Q: What chemical problem does a minibinder face on this aryl-sulfate sulfotransferase N-terminal domain-containing protein from Bacillota?

A: The site is mostly beta strands, with backbone groups that need hydrogen-bond partners and aromatic and aliphatic side chains that need cover from water. Every structure and outcome here is computed rather than measured.

Q: The target sequence is: MTNPYGTNTTSVYMYFKTSDELQATYTIHCEGYNDFSRTLNNNTLSGYTTNHEYLLVGAISGQINTITVTLTNKQGNPVDTLSWSYNAPSLQGGD

The starting binder is: QTFINFGNVALLPPQTIKLKNGSTAEISILAMAAKEDGGDDDSPFTRAMRAIAKLIDKNDEKSLKIIRKYVKIIQKYVKKKLAKLQ

Structure prediction before any mutation:
Amino acid sequence: MTNPYGTNTTSVYMYFKTSDELQATYTIHCEGYNDFSRTLNNNTLSGYTTNHEYLLVGAISGQINTITVTLTNKQGNPVDTLSWSYNAPSLQGGD
Amino acid sequence: QTFINFGNVALLPPQTIKLKNGSTAEISILAMAAKEDGGDDDSPFTRAMRAIAKLIDKNDEKSLKIIRKYVKIIQKYVKKKLAKLQ
Repeated sequence: MTNPYGTNTTSVYMYFKTSDELQATYTIHCEGYNDFSRTLNNNTLSGYTTNHEYLLVGAISGQINTITVTLTNKQGNPVDTLSWSYNAPSLQGGD
Repeated sequence: QTFINFGNVALLPPQTIKLKNGSTAEISILAMAAKEDGGDDDSPFTRAMRAIAKLIDKNDEKSLKIIRKYVKIIQKYVKKKLAKLQ
């Protein structure tokens, strides 16, 4: 973080609801950069919830990023893995 | 589904996804490049982006609650603008 207007990273706000109580882990991949991963537990002490509202860091602005979210149930079993690729916005974007 | 780029925001509109275990997830994603010193625009969108830019580096629970409020404003604004373009 070198200035308040432009860094080589951007934030991703994500929300989703699930029928079951699940814990989320995410990875962000951008070609040419190290992967960024973190376990998400914003809403409960245990990290298992039906309401998932997160601010994800680690996306590289102005480049294609792939976010992968792995959902795990309370028994420790993976339920699913969701993935999205997108062009991360940059401060060069228009209004 | 495809992200929609609008200004300094990339939005995945809300969608329902069926998980492998048969449960569902309603998901929406907003990727943003936050900007404290916006242009000459005084819209609710620009004000929300400026407010988020001031909080994004703090990364604490209080700041996240405030960011959540402004994200909802951005989502409503983008959806309203896209509806007018149809």

How do they fit together?

A: Binder strand 4 pairs with the target's backbone from Ser11 to Ser19, with neighbouring strands and a helix packed alongside. Each mutant is compared with the baseline, the best design so far.

Q: What happens when the binder takes Ala10→Gln, Lys35→Leu, Arg68→Val and Gln75→Tyr?

A: Computed binding goes down sharply, and no reliable pose emerges. Ala10 and Lys35 originally touch target Pro89 and Leu91. Valine cannot keep Arg68's salt bridge to target Glu53, though any of the changes could be responsible.

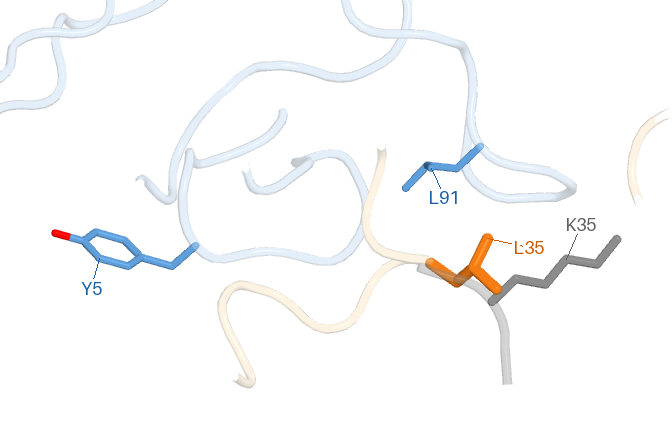
Lys35→Leu near target Tyr5 and Leu91, with the old side chain gray, the new one orange and target residues blue. Dashes in these pictures mark polar contacts in a single prediction; the text goes by what most predictions agree on, which may be fewer bonds.

Q: And Leu19→Arg, Ala31→Leu and Lys35→Val?

A: This is expected to be a much weaker binder, with an uncertain pose. Leu19 nestles against target Leu71, Val79 and Leu82, a greasy place for a charge. Leucine might also crowd Ala31's spot by target Tyr86 and Pro89.

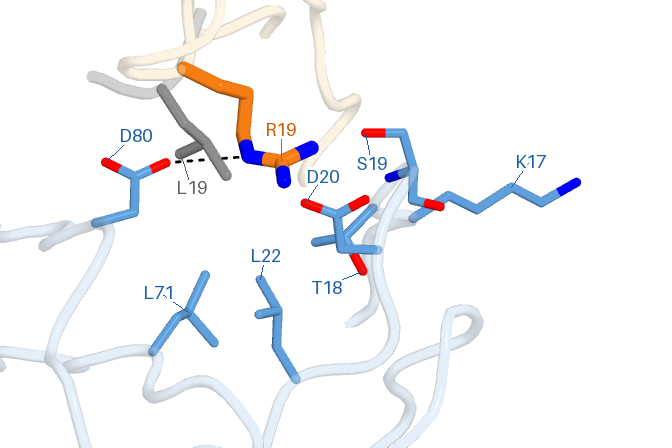
Leu19→Arg near target Leu22, Leu71 and Asp80.

Q: What about Ile27→Leu, Ser28→Ala, Ala33→Glu and Lys35→Arg?

A: Computed binding falls far, leaving no trustworthy pose. Ile27 normally meets target Phe16 and Trp84, while Ala33 lies against target Pro89, Ser90 and Leu91. Altered shape at the former or charge at the latter may interfere.

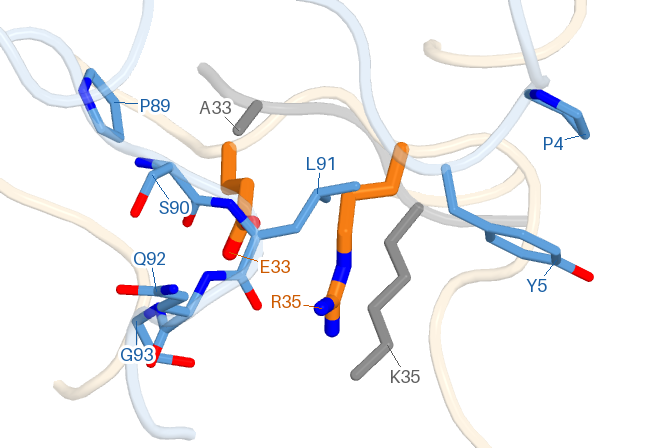
Ala33→Glu and Lys35→Arg, overlaid on the baseline pose, near target Pro89, Ser90 and Leu91.

Q: How about Leu12→Ile, Asn21→Tyr, Ala31→Glu and Val71→Leu?

A: A weaker binder is expected, and its placement is unclear. The original residues touch target Trp84, Val79, Pro89 and Tyr13, respectively. Glutamate could be costly to bury beside proline, but its effect is not isolated.

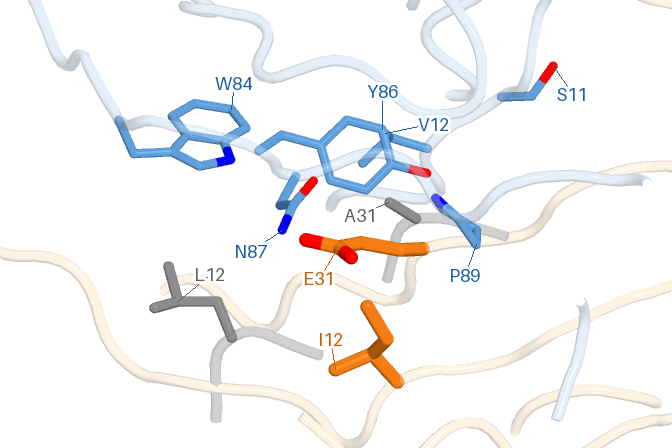
Ala31→Glu and Leu12→Ile near target Trp84, Tyr86 and Pro89.

Q: What does Ala25→Met do alone?

A: Computed binding goes up, making this the baseline. Alanine only grazes target Lys17 and Thr18, whereas methionine reaches target Phe16, Thr18 and Leu82. Its flexible, nonpolar chain probably fills spare room, outweighing losses elsewhere, including Asn21's hydrogen bond to target Asp20.

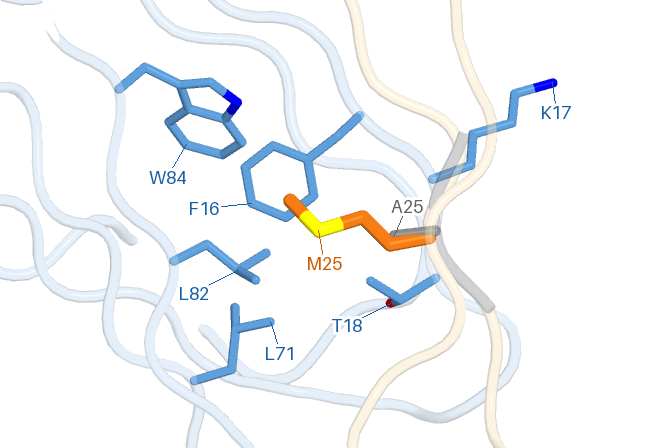
Ala25→Met among target Phe16, Thr18 and Leu82.

Q: With that baseline, what about Ile17→Tyr, Ile27→Ala and Lys35→Tyr?

A: The mutant is expected to be a far weaker binder. Tyr17 adds packing and a hydrogen bond to target Trp84, and Tyr35 finds no lasting partner. Ala27 keeps target Phe16 but loses Met14 and Trp84, possibly leaving a hydrophobic gap.

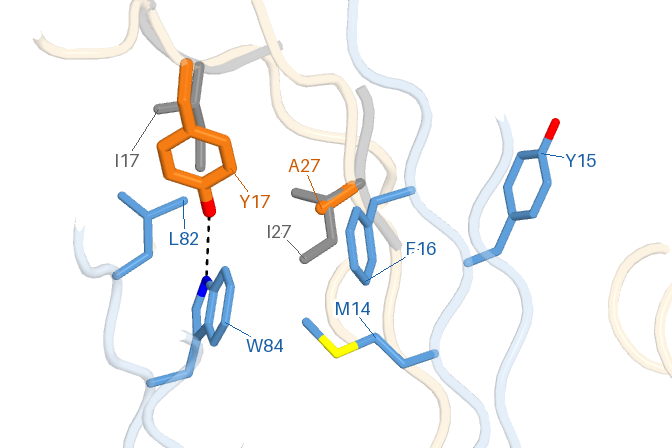
Ile27→Ala and Ile17→Tyr near target Met14, Phe16, Leu82 and Trp84.

Q: And Asn8→Asp, Leu30→Ala and Glu36→Val?

A: Down goes computed binding, by a wide margin. Ala30 keeps the backbone bond to target Tyr13, but binder residues 67 and 68 leave that ring, and Asp8 loses target Leu91. Val36 newly touches target Gly6. Perhaps the smaller residue 30 supports the helix less well.

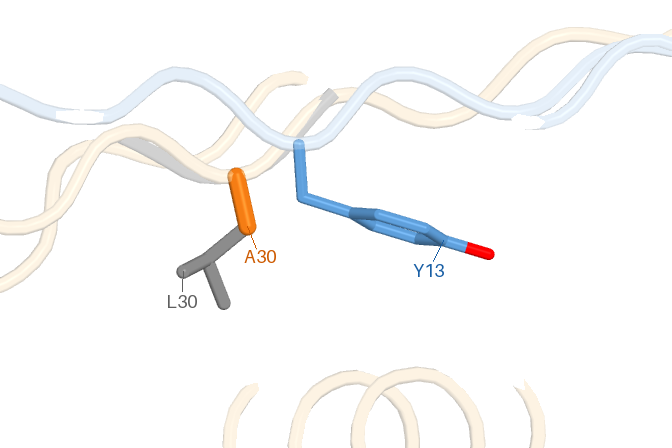
Leu30→Ala beside target Tyr13.

Q: What follows from Phe3→Leu, Ala34→Ser, Ile67→Gly and Arg68→Leu?

A: A much weaker binder is expected. Leu3 still covers target Trp84 and Tyr86, and Ser34 makes only glancing contact. Positions 67 and 68, however, let go of target Tyr13, Tyr15, Glu53 and Leu55. Glycine offers no side chain and tends to destabilize helices, so that is a plausible culprit.

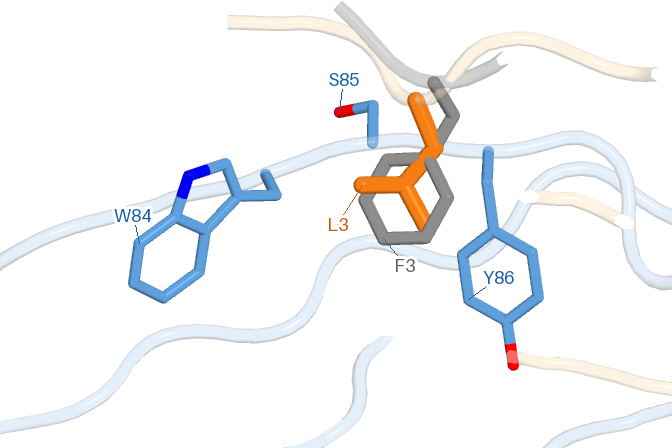
Phe3→Leu beside target Trp84, Ser85 and Tyr86.

Q: What about Leu12→Ile, Met25→Ala and Glu36→Asp?

A: Computed binding drops steeply, with no dependable pose. Alanine cannot fill methionine's space by target Phe16 and Leu82. Yet the starting design manages with alanine, so the other changes may contribute, perhaps by disturbing Leu12's fit against target Trp84.

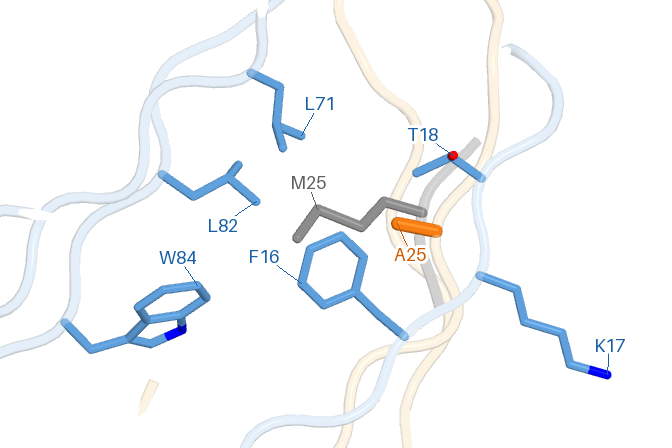
Met25→Ala near target Phe16, Thr18 and Leu82.

Q: And Asn21→Asp by itself?

A: Computed binding is essentially unchanged, so the baseline stays. Both residues touch target Val79. Aspartate brings a like charge near target Asp20, but water may screen the repulsion in this loop.

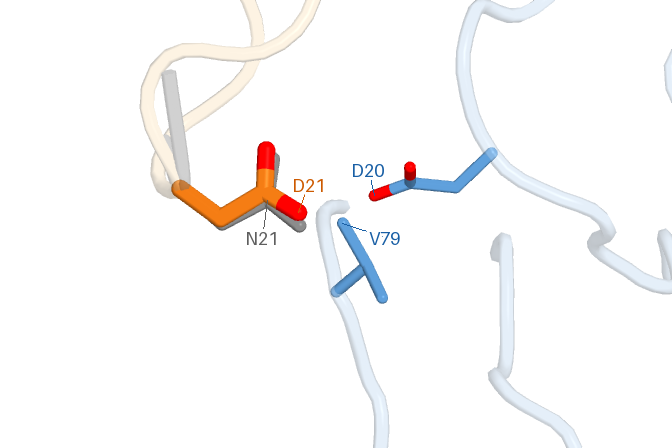
Asn21→Asp near target Asp20 and Val79.

Q: How does Asn8→Phe fare?

A: It is expected to be a far weaker binder, and no convincing pose forms. Asn8 rests on target Leu91, which might seem to invite a hydrophobic partner. The ring may be too bulky, or the loop may need asparagine's backbone flexibility; the contacts cannot say.

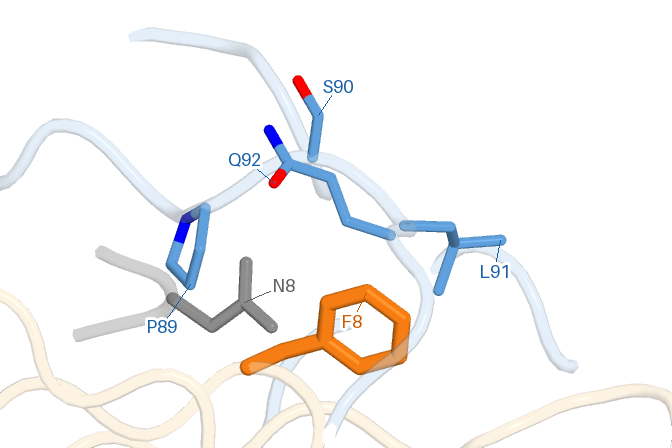
Asn8→Phe near target Pro89 and Leu91.

Q: What about Phe45→Lys, Ile56→Val and Gln75→Arg?

A: This is expected to be a stronger binder and becomes the baseline. Val56 keeps target Leu55 and trades Ser11 for Tyr5, Arg75 brushes target Tyr13, and residue 45 stays off the interface. Binder Ile52 gains target Leu55, while Arg68 loses target Tyr13. Repacking may help, but no single change earns the credit.

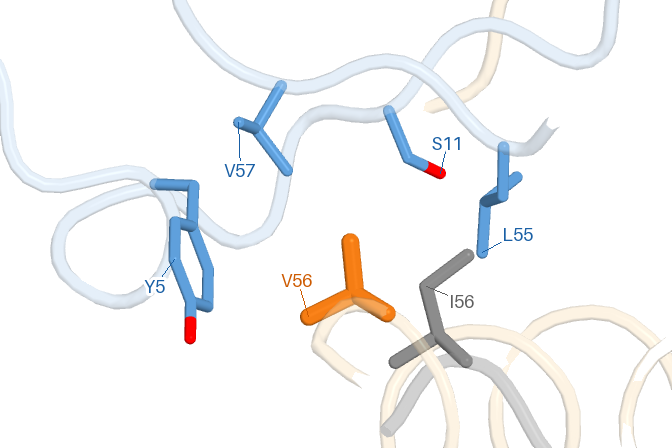
Ile56→Val near target Tyr5, Ser11 and Leu55.

Q: And Val9→Ala, Ile27→Thr, Met32→Leu and Ile52→Arg?

A: Computed binding goes down heavily, and the pose becomes unreliable. Ile27 covers target Met14, Phe16 and Trp84, and Ile52 covers target Leu55. Polar replacements plausibly suit neither patch.

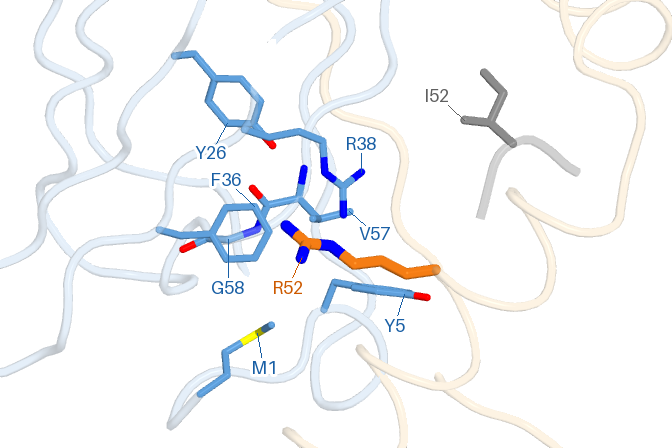
Ile52→Arg, overlaid on the baseline pose, near target Phe36, Arg38 and Val57.

Q: What comes of Pro14→Leu, Glu36→Lys, Gly39→Asp and Ile67→Val?

A: Computed binding goes up, and these changes all join the baseline. Val67 holds target Tyr13 and Leu55 as isoleucine does, and the other changed residues make no steady contact. Binder Ile29 gains the target's Ile67, while binder Asp57 loses target Tyr5. The contacts do not clearly explain the improvement.

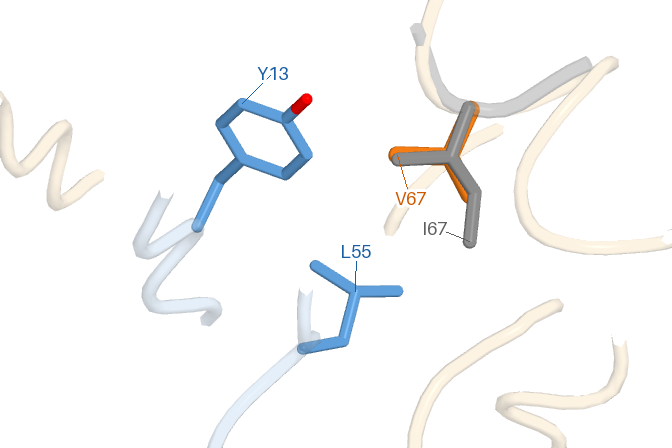
Ile67→Val beside target Tyr13 and Leu55.

Q: And Leu30→Ile alone?

A: Computed binding holds about level, and the baseline keeps leucine. The backbone bond to target Tyr13 persists, as it needs no particular side chain, although binder Ile29 slips off target Ile67.

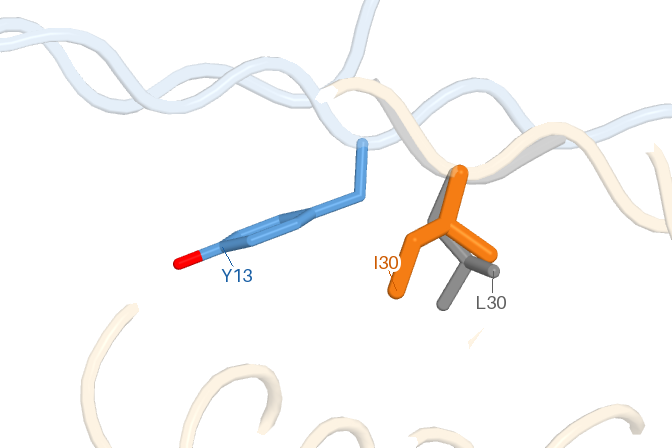
Leu30→Ile beside target Tyr13.

Q: What about Leu19→Met, Met25→Glu, Ala33→Trp and Asn59→Ile?

A: A much weaker binder is expected, without a credible pose. Glutamate would put charge by target Phe16, tryptophan could crowd target Pro89 and Leu91, and isoleucine cannot make Asn59's side-chain hydrogen bond to the backbone of target Leu55. Their effects cannot be separated.

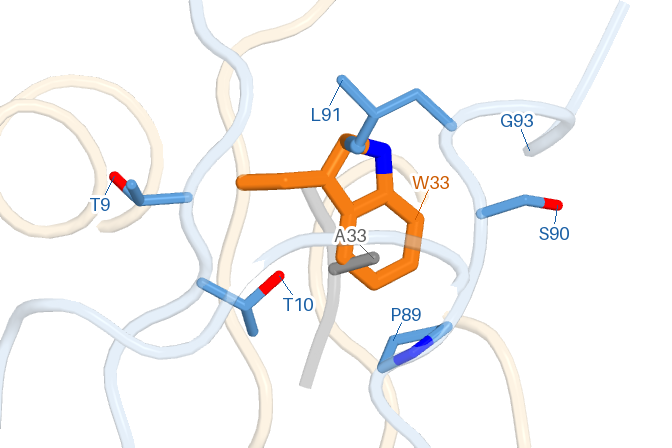
Ala33→Trp near target Pro89, Ser90 and Leu91.

Q: Which design is best overall?

A: The one carrying Pro14→Leu, Ala25→Met, Glu36→Lys, Gly39→Asp, Phe45→Lys, Ile56→Val, Ile67→Val and Gln75→Arg. It is expected to be a much stronger binder than the start, with a confidently predicted interface.

Its sequence is: QTFINFGNVALLPLQTIKLKNGSTMEISILAMAAKKDGDDDDSPKTRAMRAIAKLVDKNDEKSLKIVRKYVKIIRKYVKKKLAKLQ

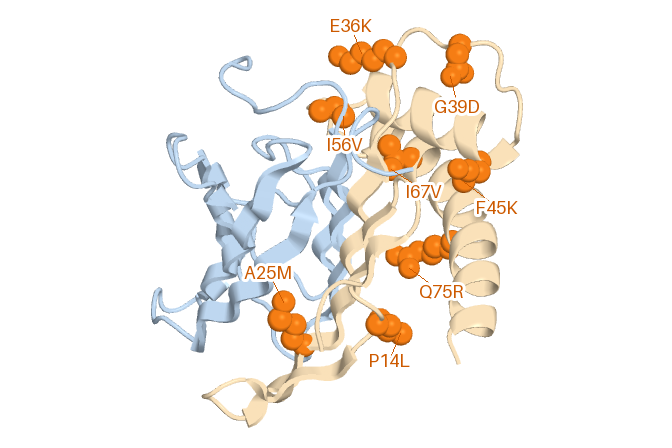
The final complex, with the target pale blue, the binder pale orange and side chains that differ from the start as orange spheres.

Q: What does this target want from a binder?

A: The predictions favor a strand paired through binder positions 24, 26, 28, 30 and 32, with nonpolar side chains between them. Met25 has the clearest support, filling space by target Phe16 and Leu82. Ile27 and Ile29 cover target Met14 and Trp84, while small alanines at 31 and 33 fit against target Pro89.

Around that strand, they favor hydrophobic residues at binder positions 3, 12, 17 and 19 over the target's surface from Val79 to Tyr86, and aliphatic ones at 52, 67 and 71 over target Leu55 and Tyr13. Binder Arg68 and Asp57 pair with target Glu53 and Arg38, and binder Asn59 bonds to the target's backbone.

Avoid phenylalanine at binder position 8. More tentatively, since these changes come in groups, avoid charge at 19, 25 or 52, bulk or charge at 31 and 33, a small or polar residue at 27, and stripping the helix of its contacts at 67 and 68.